Engineer: The target is adenylate kinase from Streptococcus pneumoniae: MNLLIMGLPGAGKGTQAAKIVEQFHVAHISTGDMFRAAMANQTEMGVLAKSYIDKGELVPDEVTNGIVKERLSQDDIKETGFLLDGYPRTIEQAHALDKTLAELGIELEGVINIEVNPDSLLERLSGRIIHRVTGETFHKVFNPPVDYKEEDYYQREDDKPETVKRRLDVNIAQGEPIIAHYRAKGLVHDIEGNQDINDVFSDIEKVLTNLK

The starting design is a 93-residue minibinder: GPEEVIDNFLTKYENGEADEEYLTKAINQLFGEDEEAQEEFLRAGSVLDDLRVFLKHFGYFLRSVPPEFAKLSDEEIEELIERMIEEHERRRQ

Predicted complex (target, then binder):
Amino acid sequence: MNLLIMGLPGAGKGTQAAKIVEQFHVAHISTGDMFRAAMANQTEMGVLAKSYIDKGELVPDEVTNGIVKERLSQDDIKETGFLLDGYPRTIEQAHALDKTLAELGIELEGVINIEVNPDSLLERLSGRIIHRVTGETFHKVFNPPVDYKEEDYYQREDDKPETVKRRLDVNIAQGEPIIAHYRAKGLVHDIEGNQDINDVFSDIEKVLTNLK
Amino acid sequence: GPEEVIDNFLTKYENGEADEEYLTKAINQLFGEDEEAQEEFLRAGSVLDDLRVFLKHFGYFLRSVPPEFAKLSDEEIEELIERMIEEHERRRQ
């Protein structure tokens, strides 16, 4: 079973990815792990990537795409399939992935897109408050202090809604063309993410059990 | 070594080369799957805070590359990065 998982930061993608890997026994392929393994094992692309990183430079997309191709070429993928997590992150990378899968004779079978209402996500990510005396952290909505007095708490400037919202909007705009690309191929399965963790996974499990 | 690589990113920040766009690309490239890193980046309110988020997760990432950071706890890496940031800020004065 050959899958992508997608979702906005804070949508619970990591928890669901771990559950998919446990239940369906696919290889979890994360961007961080691919870079770490390629550099630790000194593969062709890993050595090249390390040379850029050592200079404080971004790794060119062709090197990143090469690391993905190295990973997908390994024999374990034929037995287990995969769940790609954190890649692609650009439309150019999505096209490179299409080319790599075609060259390897691998069929992508689905894209699990965990959807959350951005306003609900904004509330979750921007509600942290800190007691001025004890330093103890709470959440205005999901973990409120028992004896709440506004003057006893503060919120860091970077936890405030406008900061989170601006960056969340950027993430939405970056993800839209990638999702549209896979939706045009009929591969996208939209999963409601604003549910209990086990209910989100139940919806995912139904989708994956019905994949051919 | 790992400290030298971190120093290179700090130098880019000092020179104005590591702006929000650069750090967004760096975080997405190395930590695209890392929901904690992505959430912290959403909350970062300045370019210096963006750099702190990146360097923290980058320090954890470097533990996979031999050998000096392999023995450090998360807190020890965070303390090292803050010391290096403070040193760079002192040099700019």

Where does it sit?

Analyst: Its first two helices meet the target stretch from Ile53 to Val59. Helix 3 lies along the target's glycine-rich segment, Pro9 to Gly14, and helix 4 covers target Phe35, Arg36 and Met39. Target Arg89 and Arg167 offer polar contacts. All structures and binding outcomes here are computed, not measured. Each round makes swaps in the template, meaning the best design so far.

Engineer: Relative to the start, would F9Y/F61M/S64D be expected to raise or lower binding?

Analyst: Raise it, most likely, and this becomes the template. In helix 1, Tyr9 keeps the packing on target Gly56 and adds a hydrogen bond to the target's Ile53 backbone. In helix 4, Met61 touches target Arg36 but gives up Phe35 and Met39, while Asp64 forms a salt bridge with that arginine, which serine cannot. The new polar contacts plausibly help, but no swap is isolated.

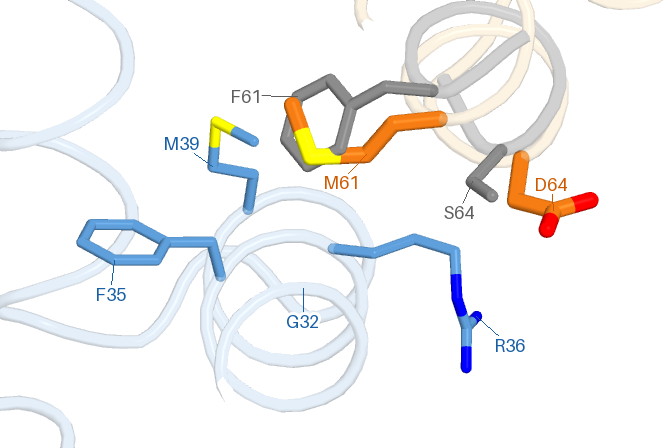
F61M and S64D, with old side chains in gray, new ones in orange, and target Phe35, Arg36 and Met39 in blue. Each close-up shows one of several predicted models, with close polar atoms joined by dashes; the text counts only contacts that most of the models share.

Engineer: Is predicted binding diminished in the Y22F/D50Q/Y60L variant?

Analyst: No, it is about the same, so the template stays. Without the hydroxyl, binder Phe22 loses a hydrogen bond to the target's Gly56 backbone but still rests against Leu58. Binder Gln50 only grazes target Arg167, where aspartate makes a salt bridge, and position 60 has no lasting contact either way. Those bonds may be dispensable, or offset by new ones elsewhere.

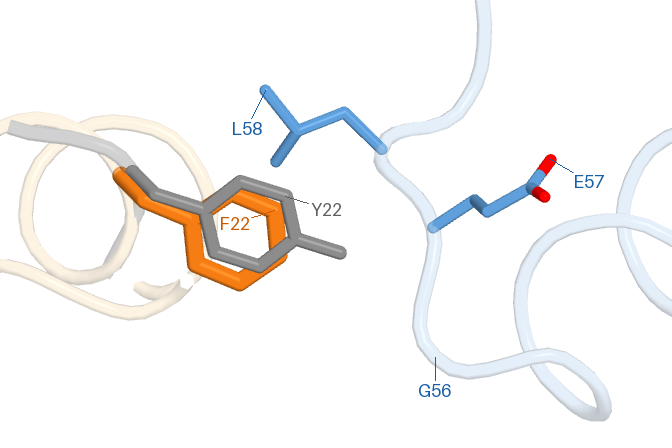
Y22F beside target Gly56, Glu57 and Leu58.

Engineer: Weaker or stronger in the predictions: the binder with G32P?

Analyst: Neither. In the loop after helix 2, proline keeps glycine's backbone hydrogen bond to target Arg89 and adds packing against target Thr31, Gly86 and Arg89. The ring seems to fit without benefit, and it is not kept.

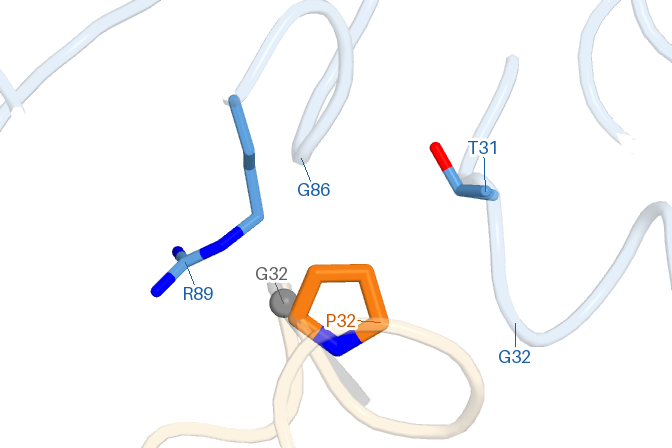
G32P among target Thr31, Gly86 and Arg89.

Engineer: Predict the consequence of P66D for target engagement.

Analyst: Probably stronger engagement, and the swap is carried forward. Neither residue, in the loop after helix 4, touches the target consistently, so direct contacts do not explain it. Elsewhere, binder Gln38 gains a hydrogen bond to target Arg89, possibly an indirect effect.

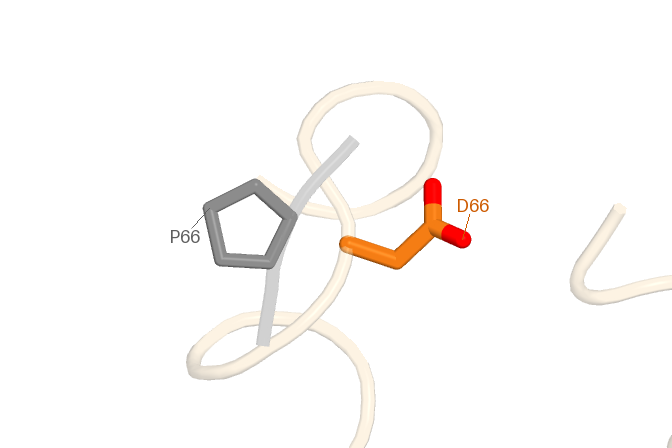
P66D, with no target residue near enough to be drawn.

Engineer: Does V5T/Y9F/T11E show enhanced predicted affinity over the template?

Analyst: No, comparable, and the template stands. In helix 1, Thr5 touches target Ile53 as well as Asp54, Phe9 loses the bond to the target's Ile53 backbone, and position 11 stays off the interface. Tyrosine's hydroxyl therefore looks nonessential, unless the other swaps compensate.

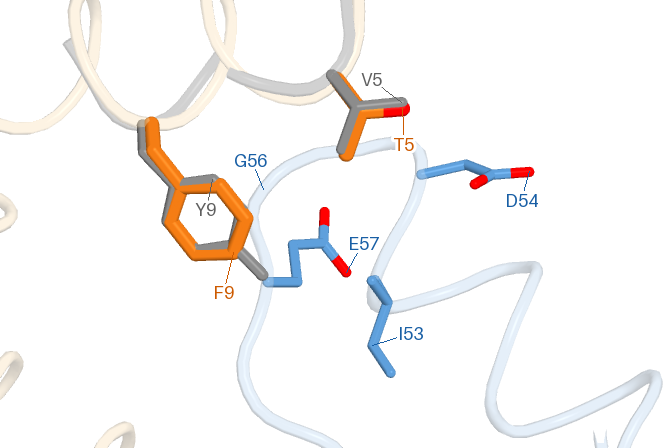
Y9F and V5T near target Ile53, Asp54 and Gly56.

Engineer: Should E33A be considered a gain-of-binding variant?

Analyst: No, it is predicted to be neutral, so glutamate stays. Alanine in this binder loop still lies against target Ser30 and Asp85 but loses the hydrogen bonds to target Thr31 and Gly32. Those bonds apparently add little, perhaps because burying a carboxylate near an aspartate has its own cost.

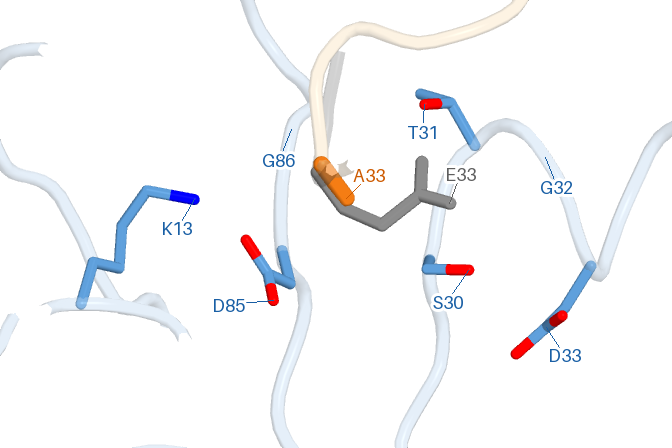
E33A with target Ser30, Thr31, Gly32 and Asp85.

Engineer: Would Y9T/K12R/Q38V be expected to raise or lower binding relative to the template?

Analyst: Lower it, most likely, so it is set aside. Binder Thr9 hardly reaches target Gly56, which the aromatic ring covers, although binder Arg12 bonds to that glycine's backbone. In helix 3, Val38 keeps contact with target Pro9 but cannot replace glutamine's hydrogen bond to target Arg89. Losing either the ring or the amide could be responsible.

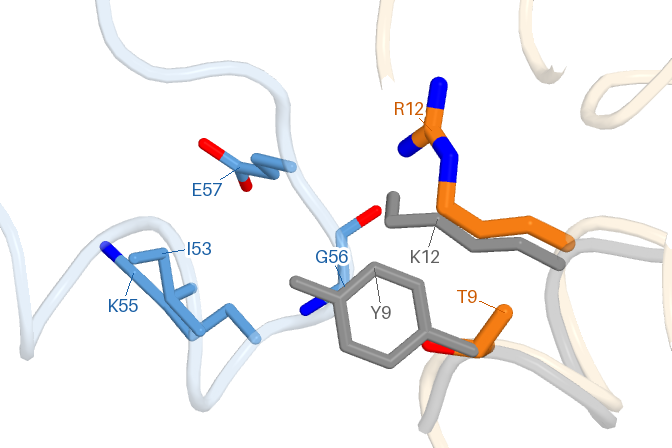
K12R and Y9T near target Ile53, Gly56 and Glu57.

Engineer: Is modelled binding diminished with G32P/D50Q?

Analyst: No, it is essentially unchanged, as is the template. Binder Pro32 nestles against target Gly86 and Arg89, this time without the backbone hydrogen bond. Binder Gln50 trades the salt bridge to target Arg167 for simple packing, again suggesting that this position needs no charge.

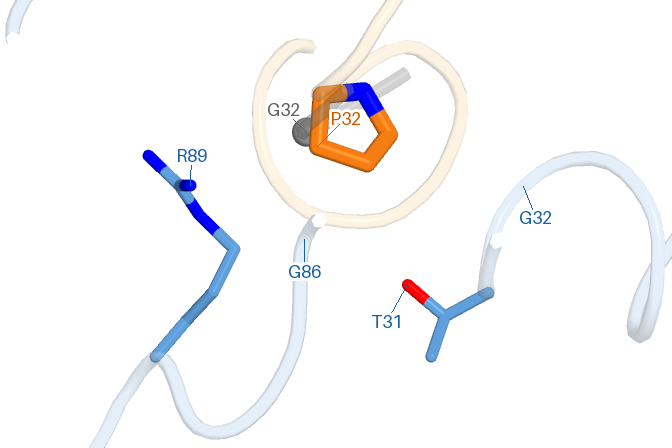
G32P beside target Gly86 and Arg89.

Engineer: Weaker or stronger: the binder with V5R/N8W/Q29V?

Analyst: Far weaker, by prediction, and it is dropped. In the template, Val5 touches target Asp54, Asn8 bonds to that residue's backbone, and Gln29 lies against target Phe35 and Val59, bonding to the latter's backbone. The variant cannot be placed reliably on the target, so its contacts are unknown. Added bulk on helix 1 or the loss of the amides might be the cause.

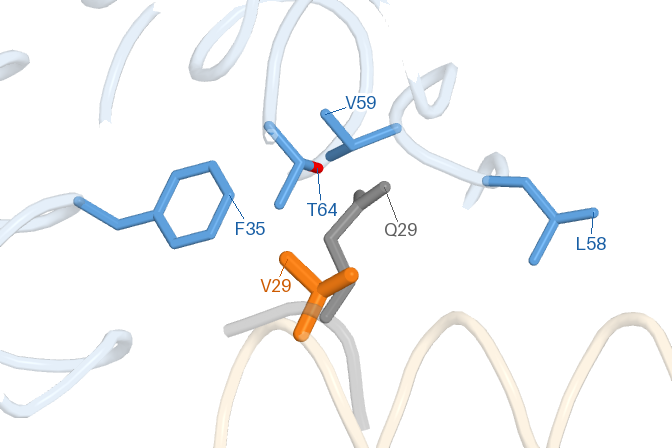
Q29V with target Phe35, Leu58, Val59 and Thr64.

Engineer: What consequence is predicted for engagement with F58L/L62M?

Analyst: Probably slightly stronger engagement, making this the template. In helix 4, Leu58 preserves phenylalanine's contact with target Ile53, and Met62 now reaches that residue, whereas leucine there has no stable contact. Fuller hydrophobic cover of the isoleucine may explain the small gain, though the credit belongs to the pair.

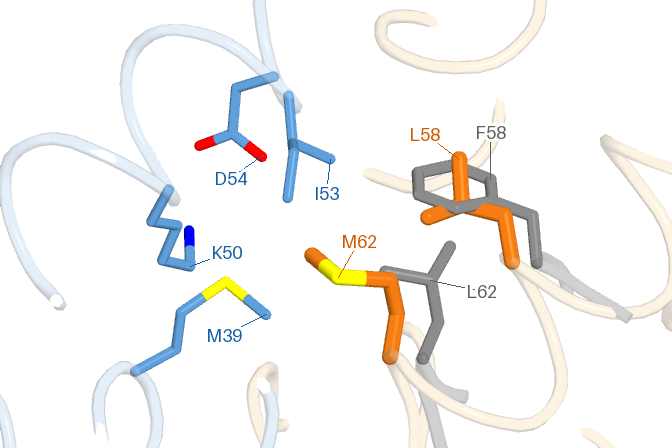
L62M and F58L near target Met39, Lys50 and Ile53.

Engineer: Does E35Q/L58V show enhanced computed affinity?

Analyst: No, slightly diminished, so the template holds. In helix 3, Glu35 bonds to the backbone of target Lys13 and Gly14, while glutamine only brushes that segment. Such glycine-rich motifs typically cradle phosphate, so an anion plausibly suits it. The shorter Val58 also nearly loses target Ile53, and either change could matter.

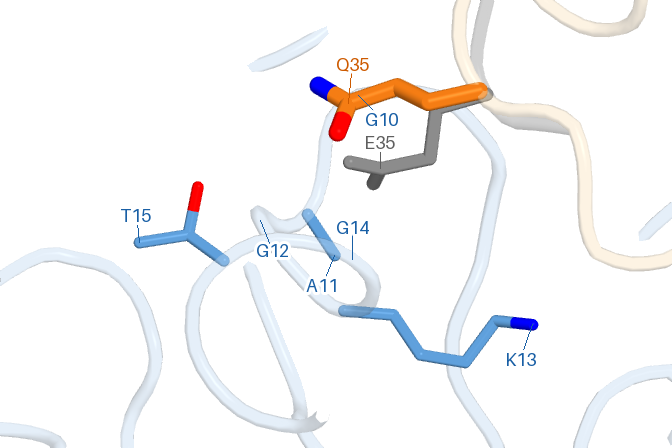
E35Q along the target segment from Gly10 to Thr15.

Engineer: Should K12T/G32W count as a gain-of-binding variant?

Analyst: No, its expected effect is neutral, and it is not adopted. Binder Trp32 spreads over target Pro9, Gly86, Arg89 and Asn171 but lacks glycine's backbone bond to the arginine. Binder Thr12 gives up most of lysine's contact with target Gly56 and Glu57. Gains and losses may cancel, or both positions may be tolerant.

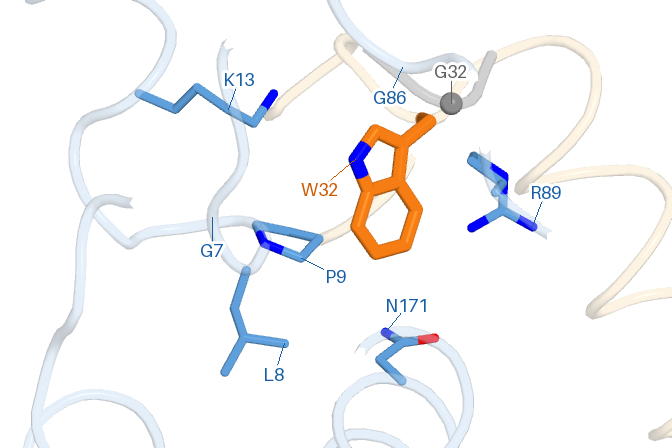
G32W among target Pro9, Gly86, Arg89 and Asn171.

Engineer: Relative to the template, would E35W/L58V be expected to raise or lower binding?

Analyst: Lower it, most likely, and neither swap is kept. Binder Trp35 exchanges the bonds to target Lys13 and Gly14 for packing against target Pro9, Gly10, Leu125 and Phe142. Val58 again scarcely reaches target Ile53. Since E35Q/L58V shares that valine and slips only slightly, tryptophan seems less suited than glutamine to this polar site.

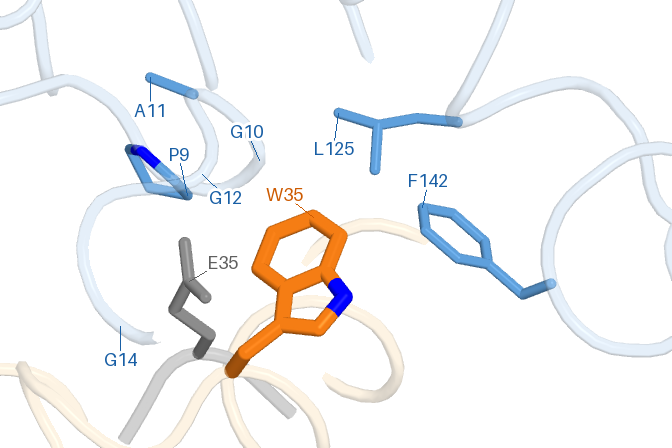
E35W with target Pro9, Gly10, Leu125 and Phe142.

Engineer: Is predicted binding diminished in the D64W/V65A variant?

Analyst: No, it holds level, and the template remains. Binder Trp64 loses the salt bridge but still lies against target Arg36, while Ala65 lets go of that arginine and keeps target Met39 and Lys50. An aromatic ring against arginine may substitute for the charge pair.

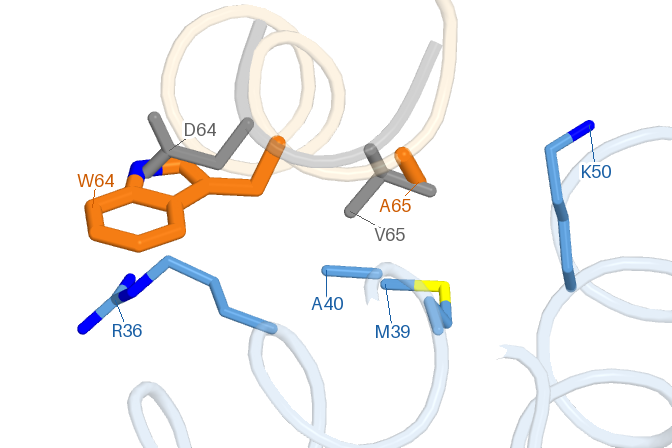
V65A and D64W near target Arg36, Met39 and Lys50.

Engineer: Weaker or stronger, as modelled: V5K/Q29A/D64W?

Analyst: Neither, so nothing carries forward. Binder Lys5 adds a salt bridge to target Asp54 but approaches the like charge of target Lys50, and Trp64 again rests on target Arg36. Binder Ala29 loses the bond to target Val59 and most of glutamine's packing. That tolerance casts suspicion on N8W in V5R/N8W/Q29V, though the different residues at 5 and 29 leave it unproven.

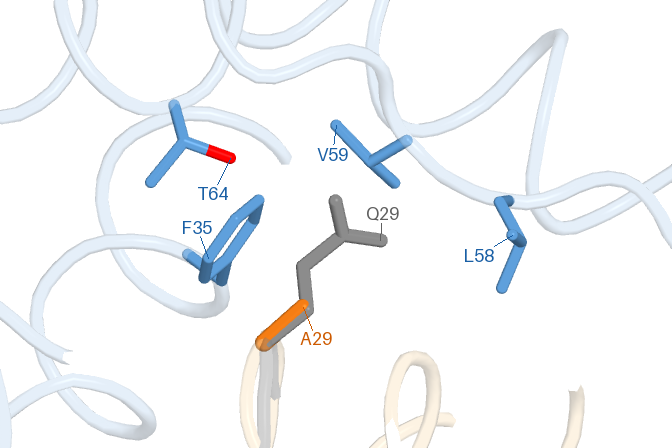
Q29A facing target Phe35, Leu58 and Val59.

Engineer: Predict what V5N does to target engagement.

Analyst: Probably no change, so valine stays. Asparagine replaces packing against target Asp54 with a hydrogen bond to the target's Ile53 backbone. This helix 1 position appears to accept either kind of contact.

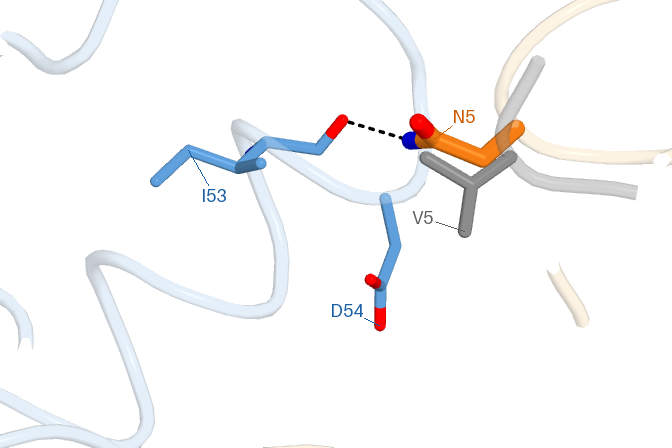
V5N beside target Ile53 and Asp54.

Engineer: Does K12N show enhanced predicted affinity over the template?

Analyst: No, comparable, and lysine is retained. Its long chain lies across target Gly56 and Glu57, whereas the shorter asparagine bonds to that glycine's backbone. It looks like an even trade.

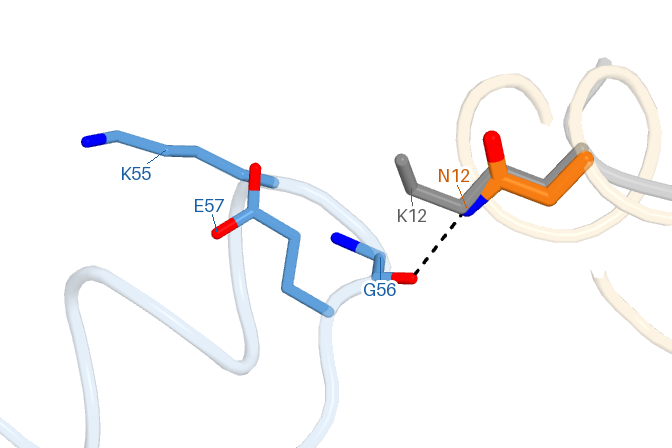
K12N beside target Lys55, Gly56 and Glu57.

Engineer: Should D50Y/M61E be considered a gain-of-binding variant?

Analyst: No, the predicted effect is neutral, leaving the template in place. Binder Tyr50 leans on target Arg167 without aspartate's salt bridge. Binder Glu61 gains a salt bridge to target Arg36 but loses methionine's contact with target Met39. These helix 4 changes may balance, or each may matter little.

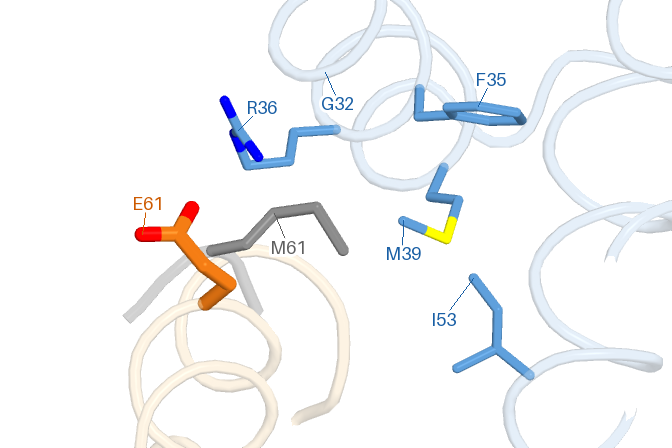
M61E near target Phe35, Arg36 and Met39.

Engineer: Which design is best overall?

Analyst: The one carrying F9Y/F58L/F61M/L62M/S64D/P66D, which is predicted to bind far better than the start, with a confidently modelled interface: GPEEVIDNYLTKYENGEADEEYLTKAINQLFGEDEEAQEEFLRAGSVLDDLRVFLKHLGYMMRDVDPEFAKLSDEEIEELIERMIEEHERRRQ

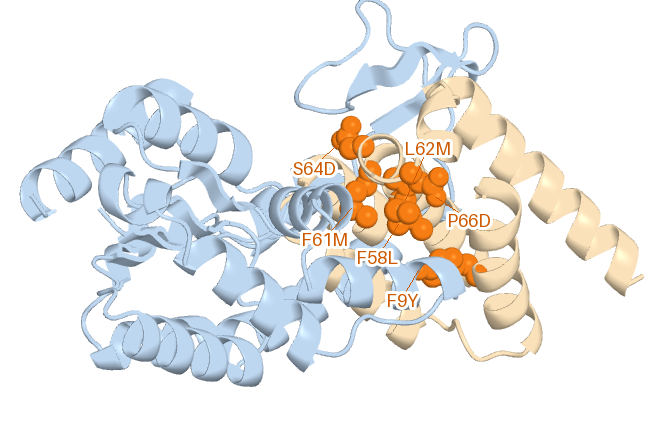
The whole final complex, with the target pale blue, the binder pale orange, and side chains that differ from the start as orange spheres.

Engineer: What does this target want from a binder?

Analyst: The predictions favor hydrophobic cover for target Ile53, supplied by binder Leu58 and Met62, and a carboxylate at binder position 35 facing the backbone of target Lys13 and Gly14. They also favor an aromatic ring at 9 over target Gly56, glutamine at 38 for target Arg89, and probably asparagine at 8 for the target's Asp54 backbone. Most of these preferences are inferred from grouped swaps.

Aspartate at 66 is the only swap predicted to help on its own. In the final model it pairs with target Lys50, though it also sits near target Asp54, and that bridge is absent when the swap first appears. Target Arg36 seems to accept an acidic or aromatic partner at 64. Binder positions 5, 12, 32, 33 and 50 tolerate some variety, and added bulk at 32 brings no evident reward.

The predictions argue against shortening 58 to valine while removing the charge at 35, against small branched residues at both 9 and 38, and most strongly against combining bulky residues at 5 and 8 with valine at 29.